The target is a DUF1653 domain-containing protein, possibly just one domain of it. The site is a patch of β-strands and adjoining loops, and the binder is a nanobody.

Target sequence: MRKFEIGKTYRTGSYVFEVLKRTNKTVRVIQIQHEGRSNERRYDERTCKIQDWGDREVFFAKDVTFEA

Starting nanobody: QVQLQESGGGLVQAGGSLRLSCAASGRTSSVYEMGWFRQAPGKEREFVAAVRWSSGRAYNADSVKGRFTISRDNAKNTVSLQMNSLKPEDTAVYYCAAMSKGPTGNLRIDYWGQGTQVTVSS

Structure prediction before any mutation:
């Protein structure tokens, strides 16, 4: 099963989140805006519940899914 | 645009059952999955269950597996949530959600219902 990894980023549309920490049931993530640009910023640190969708872990944020 | 109408909430004693229903109307051709989220006082809205519209494949949060069953009726454009063995911690406002598949295959929640209160007393 694909799982979220600490230090990796996950993307949906223009949203980018980096996984800072995890437990068996949650991820702590931070949003990255303007990734790789001179005005890159990180904000909106939050904890999301991990959903087990069989072949991969998922969390919901910003009304979309992020998949491992 | 899609309109979602929820029904079936109420007060129930622990161990009891409720059945929530959500009717979708409007331009529903873009709906890929429908599901339920819930929000308890002082907590963030959390995923409960979803069903793939075309196949009926269901996904459940760990906290409700074995107790809640999501199903859909394509002819009526409805999704239902059968909630059995209810616990006080299931007390929340339950929201119906309509979700589309984004360009990368991710789900997007495009529409929310108004919410229906479920209260489980001890």
């Amino acid at each position: 099963m694909r799982k979220f990894e600490i230090g990796k980023t996950y993307r949906t549309g223009s949203y980018v989140f980096e996984v800072l920490k995890r437990t068996n049931k949650t991820v702590r993530v931070i949003q990255i805006q303007h990734e790789g640009r001179s005005n890159e910023r990180r904000y909106d640190e939050r904890t999301c519940k991990i959903q087990d969708w069989g072949d991969r872990e998922v969390f919901f944020a910003k009304d979309v899914t992020f998949e491992a | 645009q899609v309109q979602l109408q929820e029904s079936g909430g109420g007060l129930v004693q622990a161990g009891g059952s409720l059945r929530l229903s959500c009717a979708a109307s409007g331009r529903t051709s873009s709906v890929y999955e429908m599901g339920w989220f819930r929000q308890a006082p002082g907590k963030e809205r959390e995923f409960v269950a979803a069903v793939r519209w075309s196949s009926g494949r269901a996904y459940n949060a760990d906290s409700v597996k074995g107790r809640f069953t999501i199903s859909r009726d394509n002819a009526k454009n409805t999704v239902s949530l059968q909630m059995n063995s209810l616990k006080p911690e299931d007390t929340a406002v339950y929201y119906c959600a309509a979700m589309s598949k984004g360009p990368t295959g991710n789900l997007r929640i495009d529409y929310w219902g108004q919410g229906t209160q479920v209260t489980v007393s001890s």

All structures here are computed, and every change in binding reflects a model's assessment of the interface rather than a measurement. Residues are numbered sequentially along each chain, not by an antibody scheme.

At the start, the binder's CDR3 runs alongside target D63, V64 and T65 and reaches target T12. Binder F37, F47, Y59 and W112 rest against a surface formed by target Q51, W53, F60 and D63, while binder E46 forms a salt bridge with target K49. Every replacement is in the binder, and each mutant is compared with the reference, the best design so far.

What does T104S, at a CDR3 threonine with no steady target contact, do to predicted engagement? Probably it strengthens it, and this mutant becomes the reference. Serine keeps the hydroxyl and drops a methyl group, but it has no lasting contact either, so the contacts do not explain the gain.

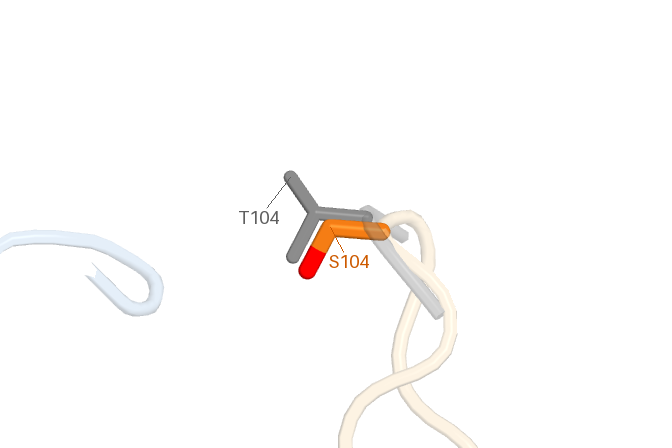
T104S, with the old side chain gray and the new one orange; target residues, blue in these close-ups, are too distant to appear here. Here and below, any dashes link polar atoms that lie close in one sampled model; the text counts only contacts that most of the models share.

Binder M99, in CDR3, just grazes target F60. Would ordering M99K give a better predicted binder? No, a worse one, so M99 stays. The model cannot place this mutant with confidence. A charged lysine may be less comfortable than a nonpolar methionine at the edge of an aromatic patch.

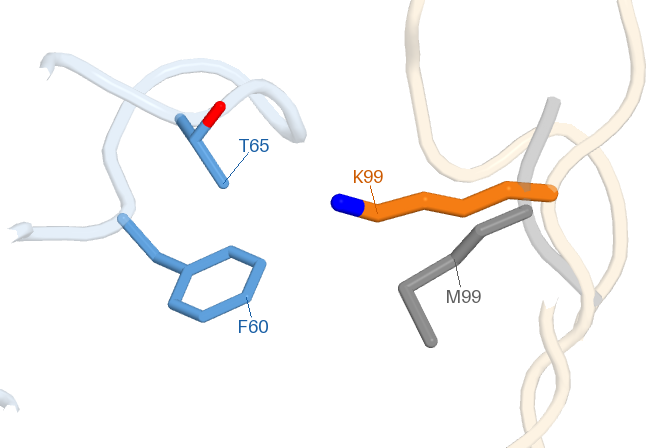
M99K laid onto the earlier design's pose, with target F60 and T65.

Binder L107, in CDR3, lies against target W53 and T65, and its backbone hydrogen-bonds to T65. Is L107M expected to let the binder engage more strongly? No, far less strongly, and leucine is retained. No reliable binding arrangement emerges. Methionine is also hydrophobic, which suggests that this spot needs the compact, branched shape of leucine as well as its greasiness.

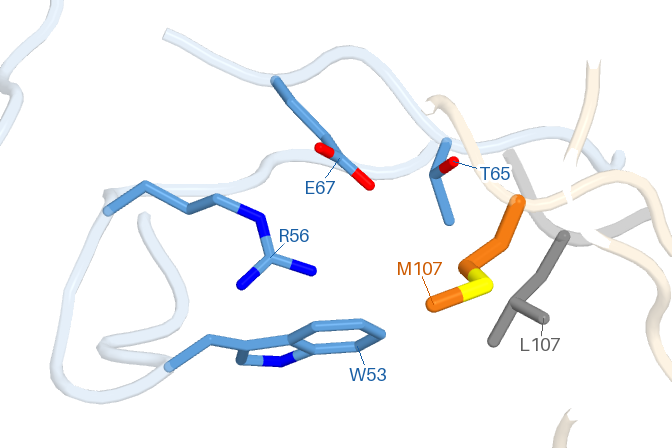
L107M beside target W53, R56, T65 and E67.

Binder I109, in CDR3, sits against target F60 and D63 and pairs its backbone with that of D63. What is the predicted consequence of I109F? Probably much weaker engagement, so I109 remains. The mutant's placement is uncertain. An aromatic ring might seem a natural partner for target F60, but it may be too bulky to fit where the backbones meet.

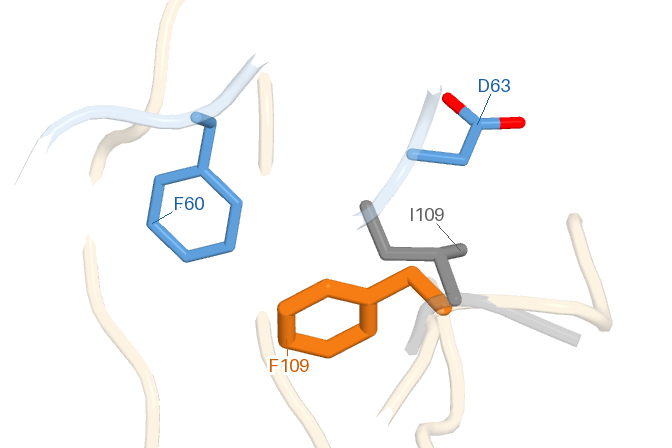
I109F overlaid on the earlier design's pose, with target F60 and D63.

Binder V31, in CDR1, makes no consistent contact with the target. Would V31I give a better binder in the model? No, an equivalent one, and the reference stands. Isoleucine finds no partner either, so its extra carbon probably has nothing to act on.

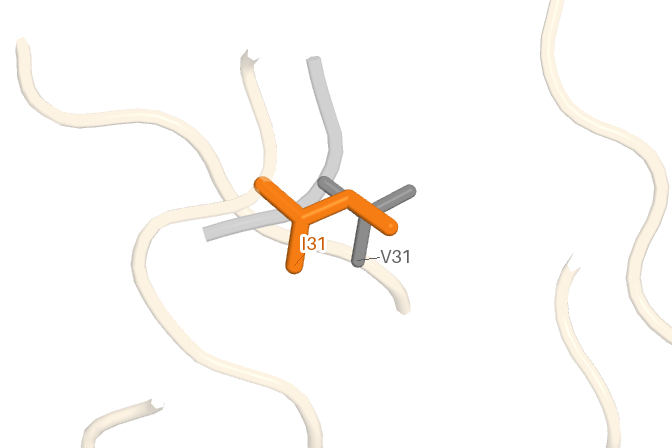
V31I, with no target residue near enough to draw.

Binder E33, also in CDR1, has no stable target contact. Will E33A let the modelled binder engage more strongly? Yes, far more strongly, and E33A joins T104S in the reference. Alanine has no stable contact either, leaving the gain without a direct explanation. Removing a charged side chain might help the neighbouring loops settle, but that is conjecture.

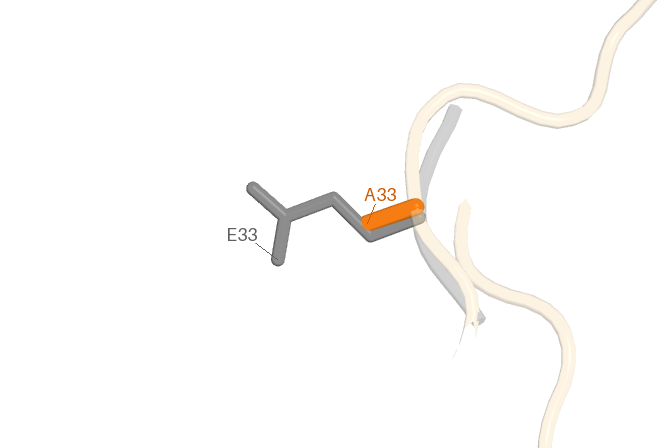
E33A, with no target residue within drawing range.

Binder L107 still leans on target W53 and T65, with its backbone bonded to T65. What would you predict for L107N? Probably much weaker engagement, and the replacement is dropped. The model finds no dependable pose. Asparagine is close to leucine in size, but its polar amide is probably a poor substitute for hydrocarbon against a tryptophan ring.

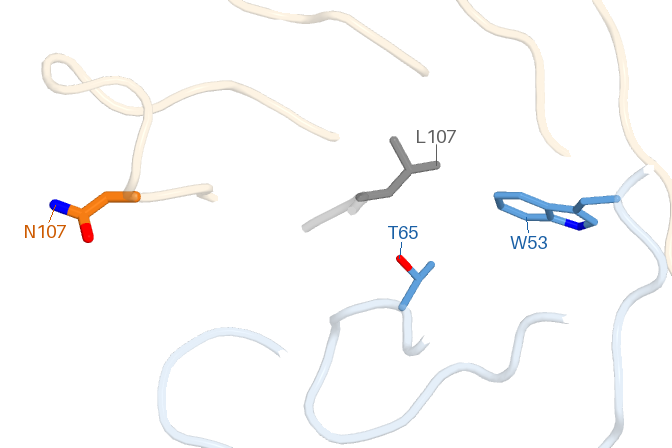
L107N placed on the earlier design's pose, with target W53 and T65.

Would S29D, at a CDR1 serine with no steady hold on the target, make a better predicted binder? No, a comparable one, so S29 is kept. Aspartate gains no contact, and its charge presumably sits too far from the interface to matter.

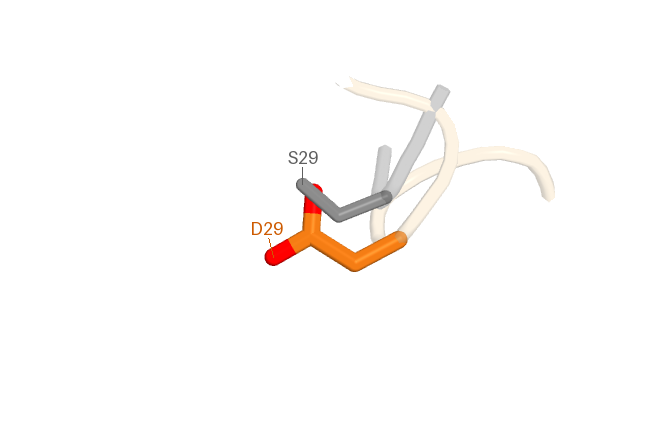
S29D, with no target residue close enough to show.

Binder R108, in CDR3, rests on target V64. Will R108T make predicted engagement stronger? No, about as strong, and arginine stays. Threonine rests on V64 too, suggesting that this contact needs neither the length nor the charge of arginine.

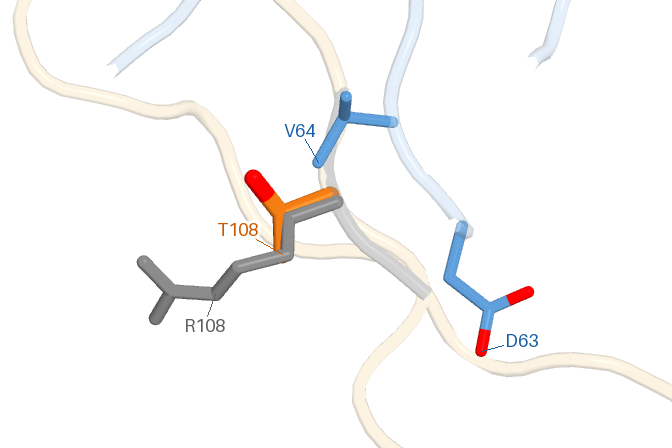
R108T next to target D63 and V64.

In the current reference, binder N106 of CDR3 lies against target T12. What does the model predict for N106R? Probably far weaker engagement, so the reference is unchanged. Arginine hydrogen-bonds to the backbone of target R11, and the binder shifts. Binder E44 and R45 gain salt bridges to target R46 and D63 respectively, and binder A50 meets target W53.

However, binder L107 and I109 lose their backbone pairing with target T65 and D63, and binder R108 leaves target V64. The long side chain seems to push CDR3 out of alignment, at a cost the new salt bridges do not repay.

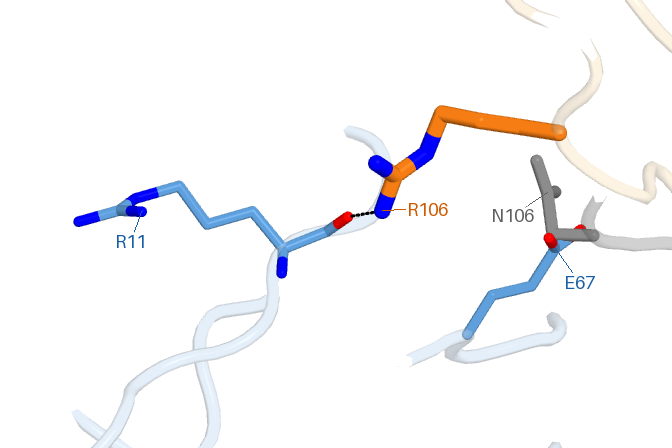
N106R with target R11 and E67, the old binder laid onto the new pose.

Binder G102, in CDR3, has no regular contact with the target. Would ordering G102L be expected to give a better binder? Yes, a better one, and it is carried forward with T104S and E33A. Leucine itself only brushes target T12, but binder N106 now hydrogen-bonds to target T12, T65 and the backbone of E67. Replacing a flexible glycine may steady the loop in a shape that lets N106 make these bonds.

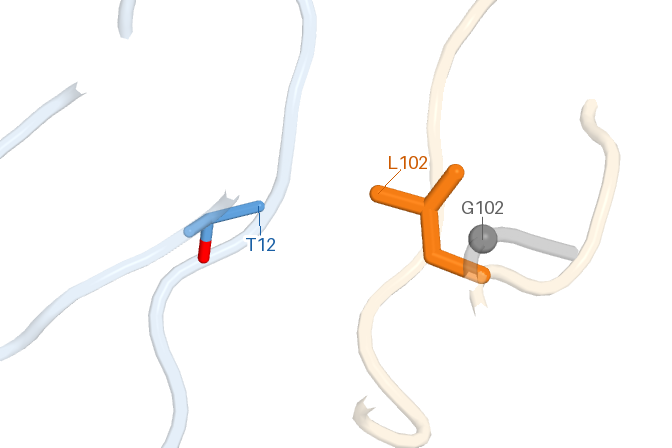
G102L near target T12.

Binder R108 continues to contact target V64. Will R108K let the binder engage more strongly in the model? No, about as strongly, and it is not adopted. Lysine preserves both the charge and the V64 contact. Together with the threonine result, this suggests a tolerant position between two demanding neighbours.

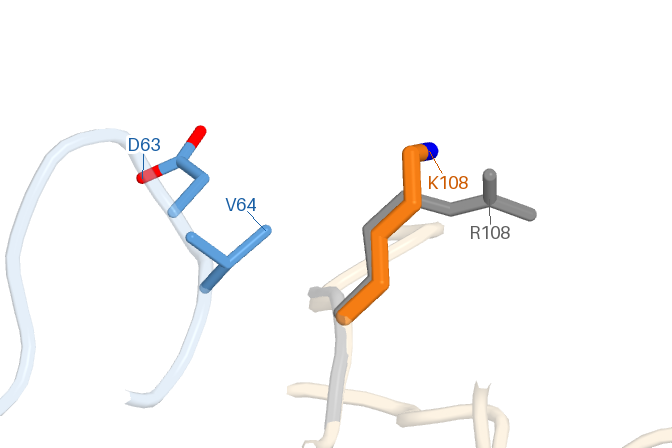
R108K alongside target D63 and V64.

Binder G105, in CDR3, makes only glancing contact with target E67. What is the predicted effect of G105K? Probably weaker engagement, so glycine remains. Despite their opposite charges, the lysine merely skims E67 and forms no salt bridge. The contacts offer no clear reason for the loss.

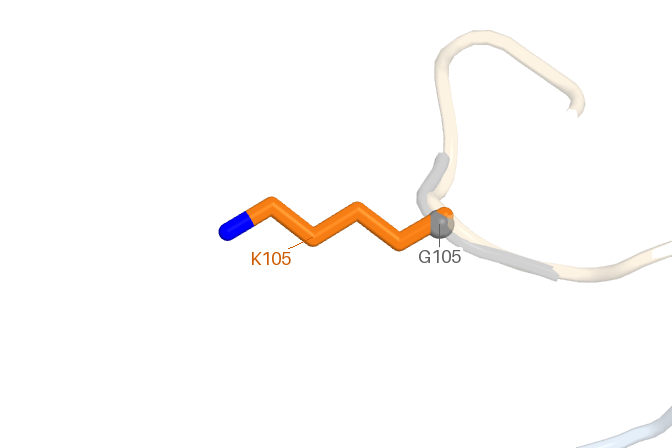
G105K, with no target residue near enough to be included.

Binder N106 now nestles against target T12, T65 and E67, hydrogen-bonding to both threonines and to the E67 backbone. Would N106Y give a better predicted binder? No, a far worse one, and N106 is kept. Tyrosine still lies against T12 and E67 but makes none of those bonds. As with arginine, a large side chain appears unable to do the work of the small amide, which can both donate and accept hydrogen bonds.

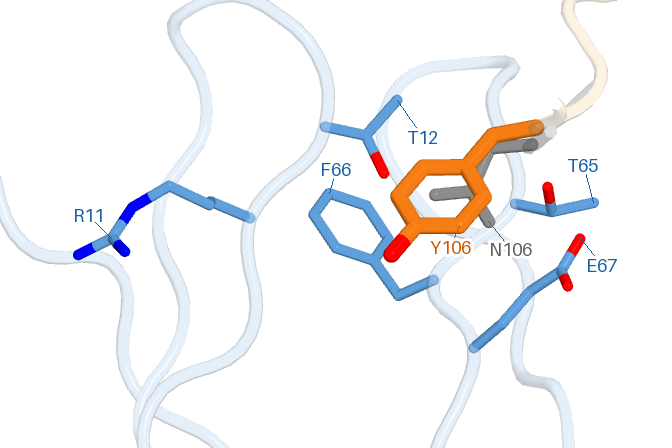
N106Y among target R11, T12, T65, F66 and E67.

Is L107I, at the leucine touching target W53 and T65, predicted to let the binder engage more strongly? No, less strongly, so leucine stays. Isoleucine keeps those contacts and the backbone bonds to T65. Next door, binder N106 gains a bond to the target T65 backbone, but loses its earlier bond and packing with T65 and its bond to the target E67 backbone. Branching closer to the main chain may disturb this neighbour, again pointing to a need for leucine's particular shape.

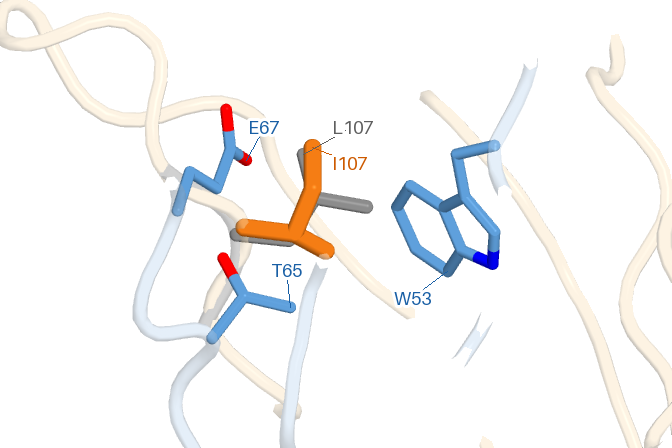
L107I with target W53, T65 and E67.

Binder R57, in CDR2, lightly brushes target W53 and G54. What would you predict for R57H? Probably no change in engagement, and the reference holds. Histidine has no persistent contact, which implies that the arginine's light touch contributes little.

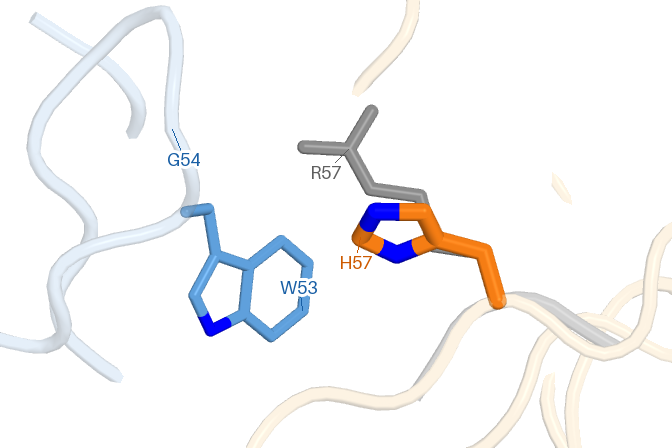
R57H near target W53 and G54.

Binder G105 sits just within reach of target E67. Would ordering G105I give a better binder according to the model? No, an equivalent one, so it is left out. Isoleucine presses against target R56 and E67, and its backbone hydrogen-bonds to E67. Binder S104 also bonds to E67, and binder L102 meets target V64.

In exchange, binder F47, N106 and L107 lose their packing against target W53, T12 and T65 respectively. The gains and losses seem to cancel. Since isoleucine is tolerated, bulk alone is unlikely to explain the lysine result here.

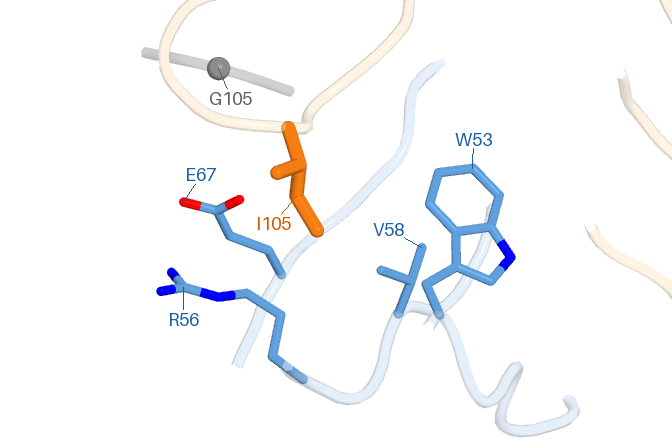
G105I with target W53, R56, V58 and E67.

Binder I109 still fits against target F60 and D63, its backbone paired with D63. Will I109T strengthen predicted engagement? No, it greatly weakens it, and isoleucine is retained. Threonine keeps the backbone bond but loses the packing. Binder N106 also gives up its bond and packing with target T65 and its bond to the target E67 backbone, gaining one to the T65 backbone instead. Threonine is probably too small and polar to cover F60, where phenylalanine seems too large.

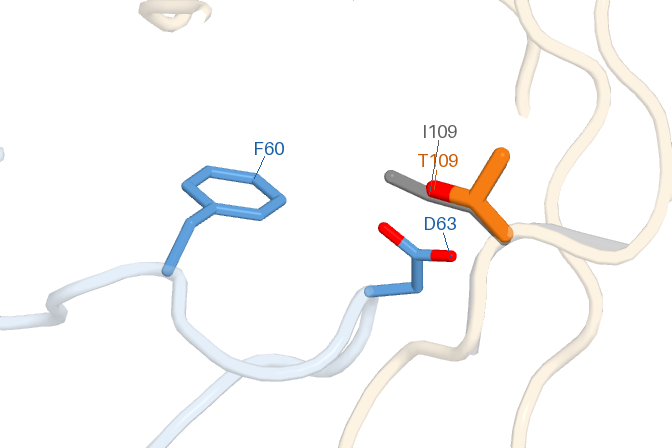
I109T beside target F60 and D63.

What is the predicted consequence of R57K, at the arginine that grazes target W53 and G54? Probably no change in engagement, so R57 stays. Lysine keeps the positive charge but, like histidine, has no steady contact. This position appears peripheral to the interface.

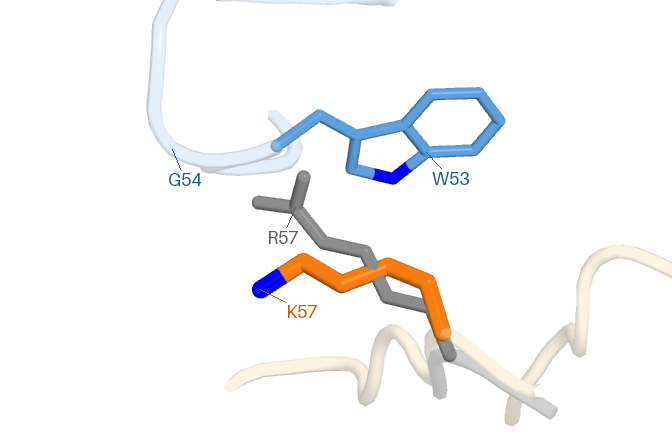
R57K with target W53 and G54.

The best design overall combines E33A, G102L and T104S. It is predicted to bind far better than the starting nanobody, and its interface is modelled with confidence.

Final sequence: QVQLQESGGGLVQAGGSLRLSCAASGRTSSVYAMGWFRQAPGKEREFVAAVRWSSGRAYNADSVKGRFTISRDNAKNTVSLQMNSLKPEDTAVYYCAAMSKLPSGNLRIDYWGQGTQVTVSS

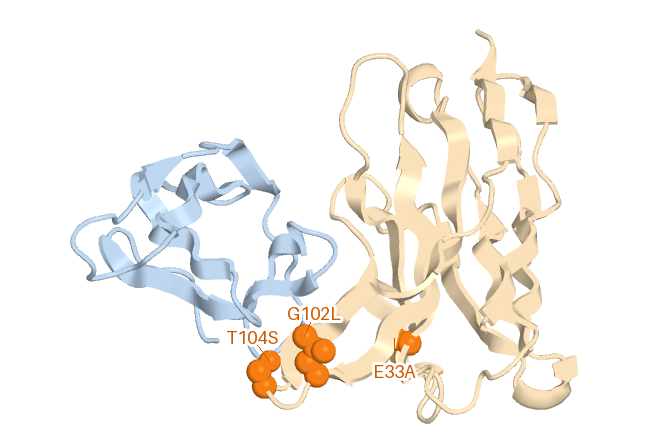
The whole final complex, with the target pale blue, the binder pale orange and the side chains of E33A, G102L and T104S as orange spheres.

Against this target, the predictions favor a CDR3 that pairs its backbone with target D63 and T65, with binder positions 106, 107 and 109 carrying the interface. They favor a small amide, asparagine, at 106 to bond with target T12, T65 and E67; leucine at 107 against target W53 and T65; and a medium-sized hydrophobic side chain, isoleucine, at 109 against target F60. The binder's aromatic F37, F47, Y59 and W112 and its E46 salt bridge to target K49 surround this core, though no mutant tests them.

Outside the core, the predictions favor alanine at binder position 33, leucine at 102 and serine at 104, all with little or no direct contact. They are indifferent to the replacements tried at 29, 31, 57 and 108. They disfavor lysine at 99 or 105, large side chains at 106, an aromatic or small polar residue at 109, and even close relatives of leucine at 107. New contacts bring no predicted benefit in these mutants when they come at the expense of the core's packing or backbone pairing.